Q: The target is the toxin YoeB: MNIEFTPEGWEDYLWFQQNDKAGLKRINLLIKSIQREPFDGLGKPEPLKHNLSGFWSRRITGEHRLVYAVEDDEIRVVMCRYHY
The starting design is an antibody Fv: VH: EVQLVESGGGLVQPGGSLRLSCAASGFILRFASINWVRQAPGKGLEWVGEISLKDGSVTTHYAESVKGRFTISRDDSKNSLYLQMNSLKTEDTAVYYCARRPLYEPDENGYKAIDGPWGQGTTVTVSS VL: DIVMTQTPLSLSVTPGQPASISCKSSQSLLRSSGRTGLNWVLQKPGQSPQRLIYEVSNRFSGVPDRFSGSGSGTDFTLKISRVEAEDVGVYYCMQSKGPYTFGQGTKLEIK

Backbone model:
Amino acid sequence: MNIEFTPEGWEDYLWFQQNDKAGLKRINLLIKSIQREPFDGLGKPEPLKHNLSGFWSRRITGEHRLVYAVEDDEIRVVMCRYHY
Amino acid sequence: EVQLVESGGGLVQPGGSLRLSCAASGFILRFASINWVRQAPGKGLEWVGEISLKDGSVTTHYAESVKGRFTISRDDSKNSLYLQMNSLKTEDTAVYYCARRPLYEPDENGYKAIDGPWGQGTTVTVSS
Amino acid sequence: DIVMTQTPLSLSVTPGQPASISCKSSQSLLRSSGRTGLNWVLQKPGQSPQRLIYEVSNRFSGVPDRFSGSGSGTDFTLKISRVEAEDVGVYYCMQSKGPYTFGQGTKLEIK
Repeated sequence: MNIEFTPEGWEDYLWFQQNDKAGLKRINLLIKSIQREPFDGLGKPEPLKHNLSGFWSRRITGEHRLVYAVEDDEIRVVMCRYHY
Repeated sequence: EVQLVESGGGLVQPGGSLRLSCAASGFILRFASINWVRQAPGKGLEWVGEISLKDGSVTTHYAESVKGRFTISRDDSKNSLYLQMNSLKTEDTAVYYCARRPLYEPDENGYKAIDGPWGQGTTVTVSS
Repeated sequence: DIVMTQTPLSLSVTPGQPASISCKSSQSLLRSSGRTGLNWVLQKPGQSPQRLIYEVSNRFSGVPDRFSGSGSGTDFTLKISRVEAEDVGVYYCMQSKGPYTFGQGTKLEIK
């Protein structure tokens, strides 16, 4: 499956690249895990609710979540910073 | 519950302009790919264009019949999408729908698509 | 553009009888993933379009099991095993491999 970032998701990814190398390594591991098993694996995959219904989260840290959806043959990453 | 609601249709003369709105509720619009589809009176469905998210940016694509005349944009603060229609022709007369692509969720034996919403439509009439 | 051709364009069916609609595409709808971007959409009188089938044969939630899709490559079929009054409307095949294109539609009426 291809990984596609929204503009906001990409800005978050770049923030980690500049400000938190350990967090970036974690994000990269989570992305690999999502590519193998979109709804199972690392980071306690969890379906989101309300206005994020159809989206999933993976835990980066206590403060940060990786939020994504599966659409056709793509995984869309919409945020990497903060959480819901 | 997820919804899309179109508005802004009306009667315009050929060569005129009109802006349609597509308001989203129950989901975050800036995270979604949205299509505009239209239907002329007594005719079938026709794709108009798409706003999508690719390579860290927002991209738009249009049917050849509207390219250069129609522009898709969005306002994230209002959770709304717009179709700006310029240089309107009589053949642009139609009901205009916005629609979100389906998302996938796990099912016992694989993946299952969750239906994406269609709006109820807004009518544009281009006539002298 | 991928051209979608439906046959027939109109059906008149006695309630309880089967119906079959053919859809042909100008090129294969098979993606490199092995998934096929062929969908079926119904528009009931006075309503917005609603999705019935995705990826050739998979029903969306709430779609009765009397609807079934089949086919591969460029040739696809929608079948209704026993037509009911609520099935009246126009059926479109739609490809999602590229920018959406629709068949001409097949109007289903009750005889």
How does it sit?

A: All structures and outcomes here are computed predictions, not measurements. Binder residues carry H: or L: for heavy or light chain, target residues have no prefix, and numbering is sequential along each chain.

CDR-H1 covers L52, F55 and V78, CDR-H2 runs along E4 to P7, and CDR-H3 lies against F39, G54 and V70 to D72. In CDR-L1, two arginines form salt bridges with D73.

Q: H:I28, in CDR-H1, rests on N51 and L52, with a backbone hydrogen bond to N51. Does H:I28H raise, lower or preserve binding?

A: It lowers predicted binding. Histidine still meets N51 but loses L52 and the hydrogen bond. A polar ring probably fits poorly against this target loop.

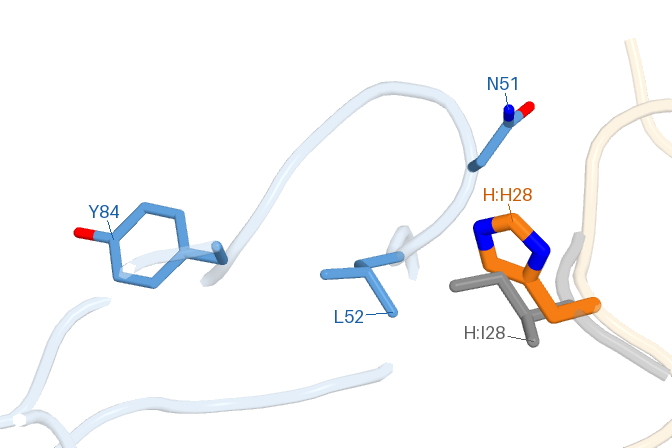
H:I28H beside N51 and L52, with the old side chain gray, the new one orange and target residues blue. Throughout, dashed lines are the polar contacts of just the one model drawn; the discussion ignores those that don't recur across predictions.

Q: H:S57, in CDR-H2, only grazes F5 and P7. Is H:I28N + H:S57L an upgrade over the parent sequence?

A: No, it's a predicted downgrade. H:N28 scarcely reaches N51 and L52, while H:L57 stays peripheral. Lost packing at H:28 is a plausible cause, though neither substitution is isolated.

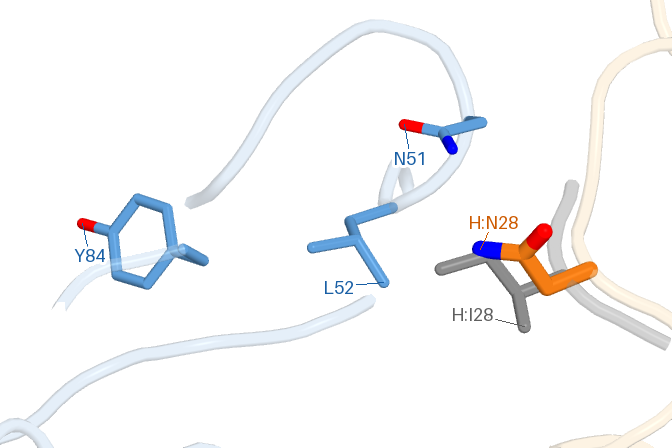
H:I28N beside N51 and L52.

Q: H:L103, in CDR-H3, lies against G54 and E71. Does H:L103Y cost us anything?

A: Yes, a large loss of binding is predicted. Tyrosine keeps only G54, and despite some new contacts nearby, H:Y104 loses its backbone hydrogen bond with V70. The bulky ring may push the loop out of place.

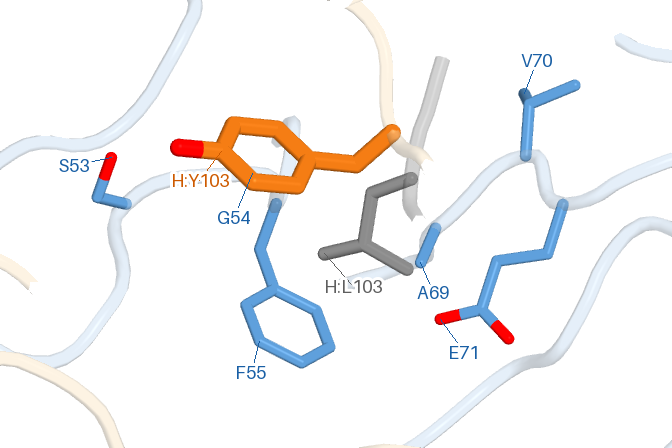
H:L103Y among G54, V70 and E71.

Q: H:Y104 makes that backbone bond and rests on V70 and D72, while L:R31 pairs with D73. What does H:Y104H + L:R31E do to binding?

A: It lowers modelled binding. Histidine keeps the tyrosine's contacts, but the pose shifts, L:E31 finds no stable partner, and L:S33 loses its hydrogen bond to D73. A negative charge facing this acidic loop is the likely problem, although the substitutions can't be separated.

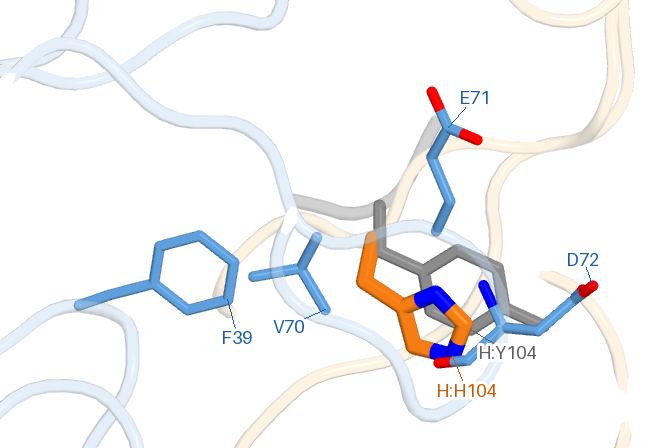
H:Y104H near F39, V70 and D72.

Q: Back at the isoleucine on N51 and L52, is H:I28V an upgrade?

A: No, it's a predicted sideways move, and the parent sequence stays. Valine gives up L52 but keeps the packing and backbone bond with N51. Given the histidine and asparagine results, a branched, nonpolar side chain seems preferred.

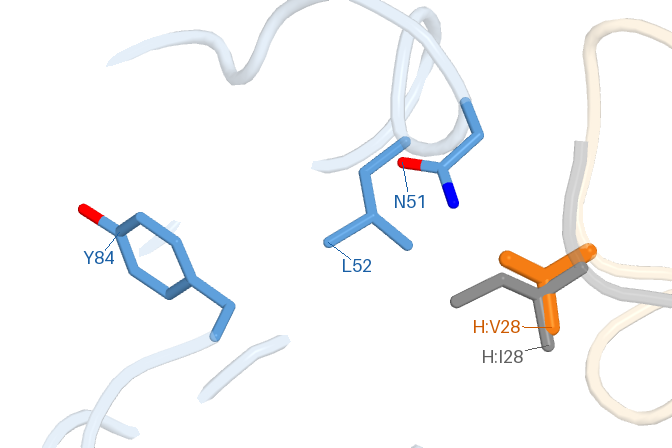
H:I28V beside N51 and L52.

Q: Does H:L103I, replacing the leucine on G54 and E71, cost us anything?

A: Yes, binding is expected to drop. Isoleucine touches G54 but loses E71. The two side chains are the same size, so the position of the branch probably matters.

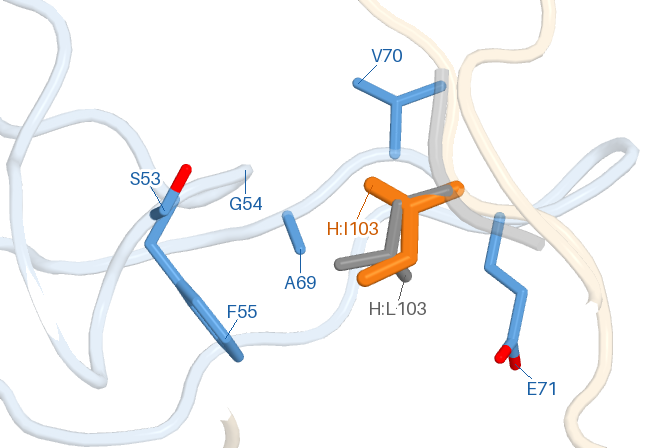
H:L103I near G54 and E71.

Q: L:S33 touches and hydrogen-bonds to D73, and H:S57 skims F5 and P7. Which way does H:S57K + L:S33N move binding?

A: It raises predicted binding, and this candidate becomes the parent sequence. Neither new side chain makes much contact. Elsewhere, H:S52 gains a hydrogen bond to R76 and H:K54 a salt bridge with E4, while L:R31 and L:R35 lose their salt bridges with D73. CDR-H2 may be better seated, but neither substitution can take the credit alone.

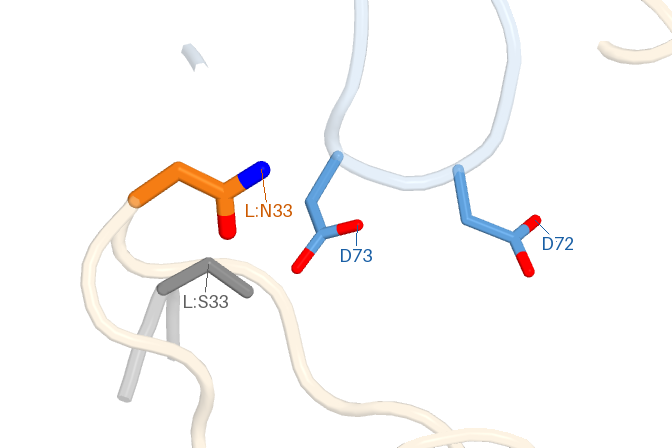
L:S33N beside D72 and D73.

Q: H:F31, in CDR-H1, nestles against L52, F55 and V78, and its backbone bonds to R76. Is H:F31L an upgrade over the new parent sequence?

A: No, it's a computed downgrade. Leucine retains F55 and V78 but loses L52 and the backbone bond, and H:S52 lets go of R76. This hydrophobic patch seems to need the ring's reach.

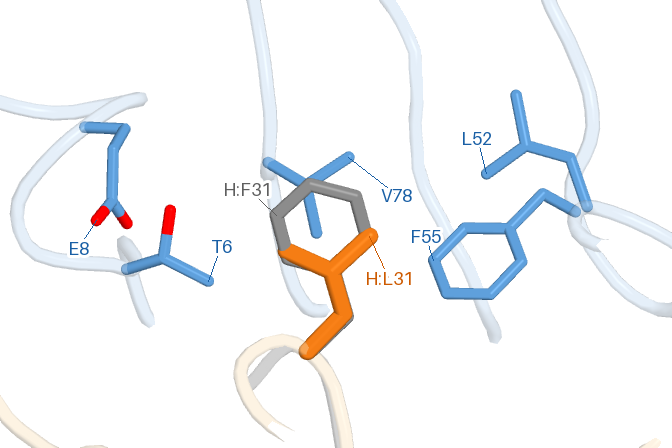
H:F31L near L52, F55 and V78.

Q: H:L103 still lies on G54 and E71. Does H:L103Y cost anything in this background?

A: Yes, predicted binding again falls sharply. No reliable pose emerges, so there are no contacts to interpret, but the result fits a site too tight for tyrosine.

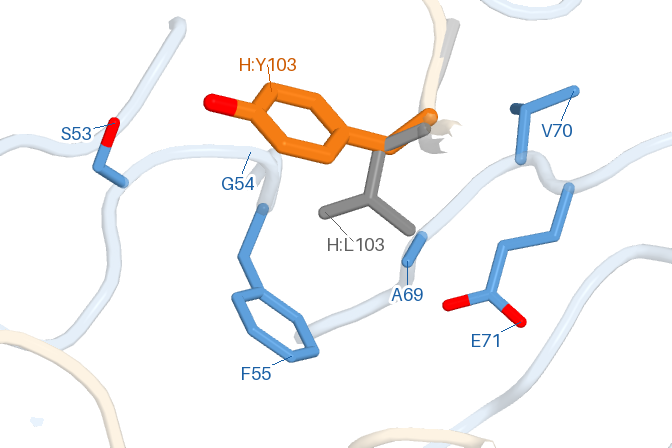
H:L103Y with G54, V70 and E71.

Q: H:S33, in CDR-H1, hydrogen-bonds to R76, and H:V58, in CDR-H2, just brushes P7. Does H:S33D + H:V58Y raise, lower or preserve binding?

A: It preserves modelled binding and isn't carried forward. Aspartate forms a salt bridge with R76 but sits near the like-charged E71, and tyrosine leans on P7. The links from H:S52 to R76, H:K54 to E4 and H:G56 to F5 disappear, so gains and losses may cancel.

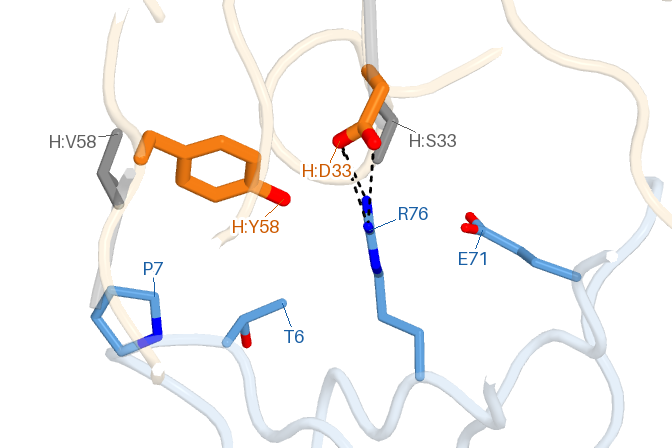
H:S33D + H:V58Y with P7, E71 and R76.

Q: H:K57 makes only glancing contact with F5 and P7. Is H:K57G an upgrade?

A: No, it's a large predicted downgrade. Glycine is just as peripheral, so direct contacts don't explain it. However, H:S52 loses R76 and H:K54 loses its salt bridge with E4, suggesting that a flexible glycine here unsettles CDR-H2.

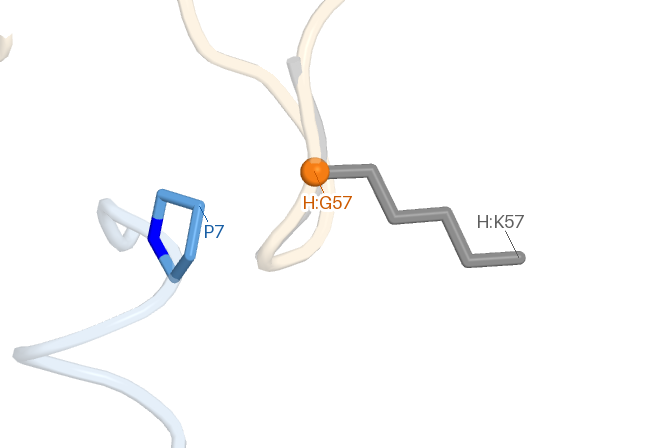
H:K57G near P7.

Q: L:R35, in CDR-L1, now hydrogen-bonds to the backbone of D72. Does L:R35Y cost us anything?

A: Yes, the prediction is weaker binding. Tyrosine rests on D73 without making that bond, and the same two CDR-H2 links to R76 and E4 are lost. Packing seems a poor replacement for the polar contact.

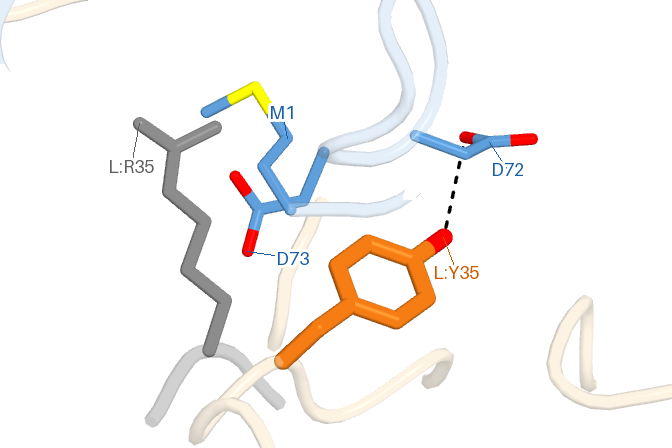
L:R35Y near D72 and D73.

Q: And what does L:R35N, replacing that same arginine, do to binding?

A: It preserves computed binding, and the parent sequence stays. Asparagine keeps the hydrogen bond to the D72 backbone, which suggests that this bond matters more here than positive charge.

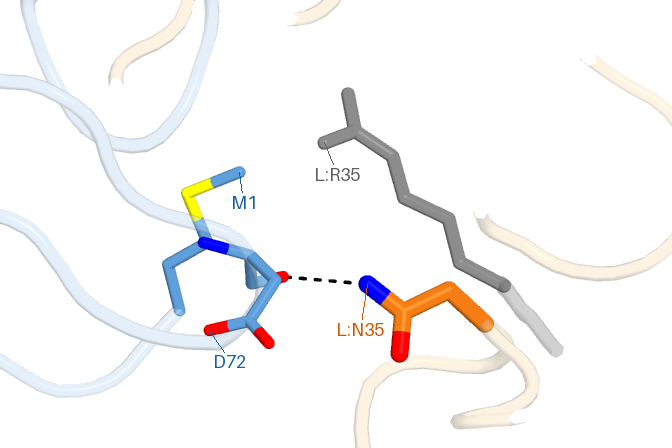
L:R35N near M1 and D72.

Q: H:L53, in CDR-H2, sits against T6 and R76. Is H:L53I an upgrade?

A: Yes, it's a predicted upgrade and joins the parent sequence. Isoleucine touches the same residues. Farther away, H:Y104 gains a hydrogen bond to D72, and L:E55 comes near that like-charged residue. A snugger fit is possible, but the local contacts don't explain the gain.

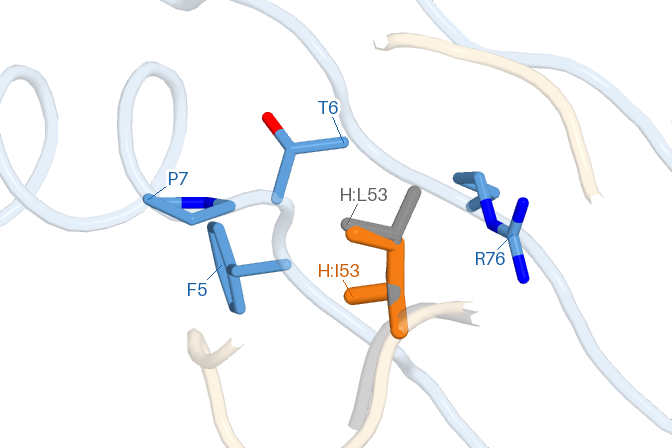
H:L53I beside T6 and R76.

Q: H:E105, in CDR-H3, hardly reaches F39. Does H:E105T cost anything?

A: No cost; binding is expected to hold, though the substitution isn't kept. Threonine only skims F39 and W56, so neither side chain appears to contribute much.

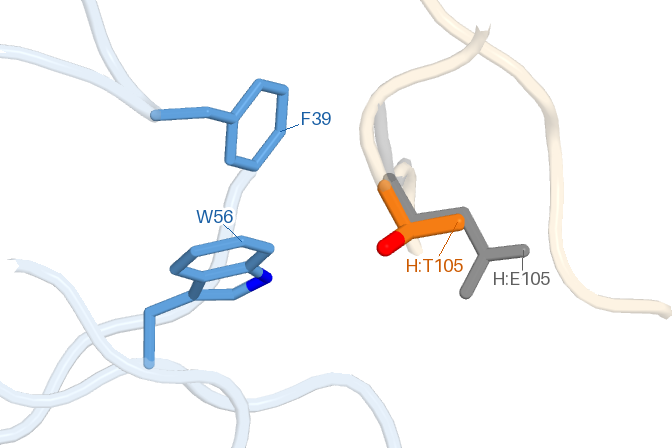
H:E105T near F39 and W56.

Q: H:Y111, also in CDR-H3, lies on P38 and F39. Which way does H:Y111R move binding?

A: It raises predicted binding and is carried forward. Arginine trades that packing for hydrogen bonds to the backbone of E71 and D72, while L:R35 loses its own bond to D72. A long, positive hydrogen-bond donor plausibly suits this acidic stretch.

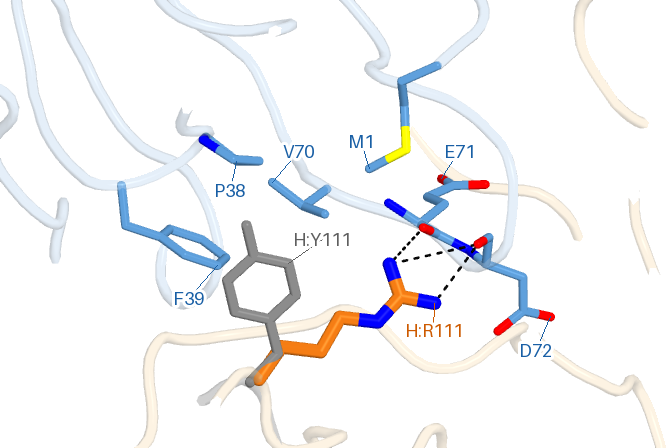
H:Y111R with P38, F39, E71 and D72.

Q: L:R31 now touches D72 and D73, with a salt bridge to D72, and H:L103 remains on G54 and E71. Is H:L103I + L:R31S an upgrade?

A: No, it's a steep downgrade in the prediction. Isoleucine keeps both contacts this time, but serine loses the salt bridge and scarcely meets D73. H:R111 and L:N33 also lose bonds to the backbone of E71 and D72, respectively. H:L103I alone is unfavorable in the starting design, so both substitutions may contribute.

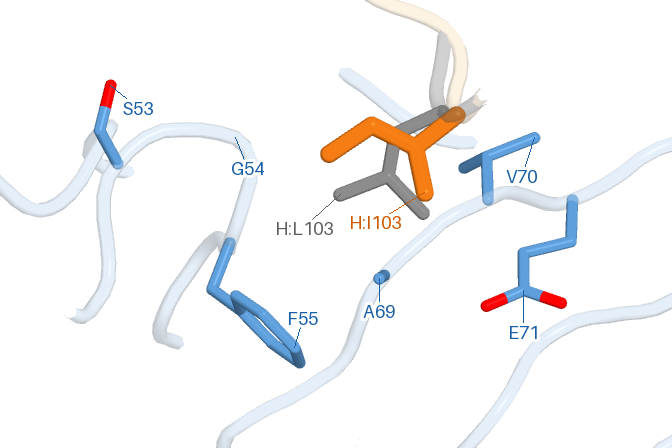
H:L103I near G54 and E71.

Q: H:G56, in CDR-H2, shares a backbone hydrogen bond with F5, and H:E105 grazes F39. Does H:G56A + H:E105T cost us anything?

A: No cost; modelled binding holds, and the parent sequence is unchanged. Alanine keeps the bond and adds contact with W10, while threonine stays at the margin. There seems to be room for a methyl group, with no evident benefit.

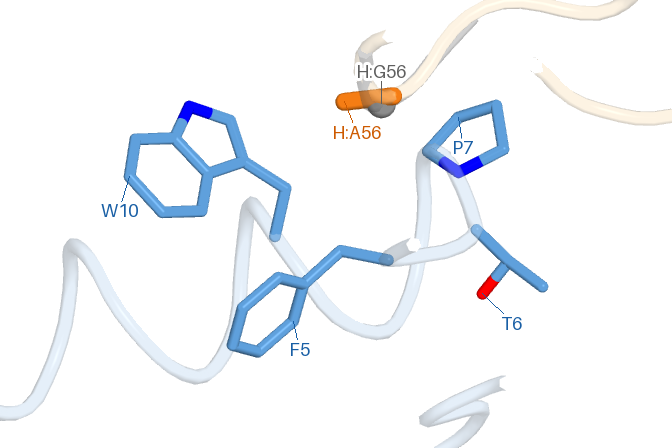
H:G56A beside F5 and W10.

Q: Which candidate is best overall?

A: The one carrying H:L53I + H:S57K + H:Y111R + L:S33N. It is predicted to bind far better than the starting design, with a confidently modelled interface. Its sequence is: VH: EVQLVESGGGLVQPGGSLRLSCAASGFILRFASINWVRQAPGKGLEWVGEISIKDGKVTTHYAESVKGRFTISRDDSKNSLYLQMNSLKTEDTAVYYCARRPLYEPDENGRKAIDGPWGQGTTVTVSS VL: DIVMTQTPLSLSVTPGQPASISCKSSQSLLRSNGRTGLNWVLQKPGQSPQRLIYEVSNRFSGVPDRFSGSGSGTDFTLKISRVEAEDVGVYYCMQSKGPYTFGQGTKLEIK

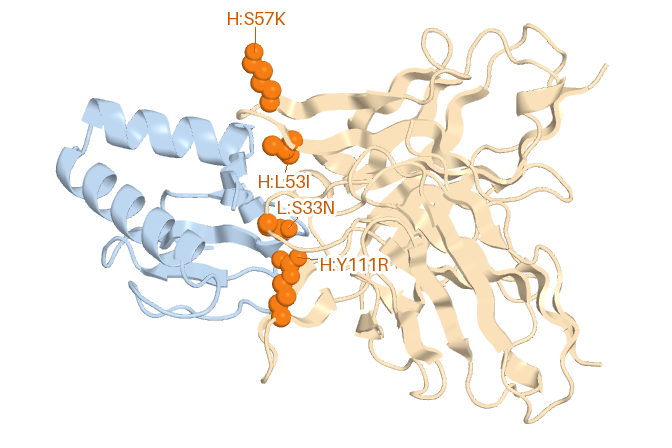
The final complex, with the target pale blue, the binder pale orange and the side chains that differ from the start as orange spheres.

Q: What does this target want from a binder?

A: The predictions favor well-fitted nonpolar side chains: phenylalanine at H:31 over L52, F55 and V78, isoleucine or valine at H:28, isoleucine at H:53, and leucine at H:103. Backbone bonds from H:56 to F5 and H:104 to V70 tie the binder to the target's strands. Lysine at H:57 touches little but may help CDR-H2 reach E4 and R76.

Along the acidic E71 to D73 stretch, they favor hydrogen-bond donors and positive charge, with arginine at H:111 and L:31, asparagine at L:33, and arginine or asparagine at L:35. They disfavor tyrosine or isoleucine at H:103, glycine at H:57, leucine at H:31, polar residues at H:28 and tyrosine at L:35. Removing the arginine at L:31 also looks unwise, though that evidence comes only from paired substitutions.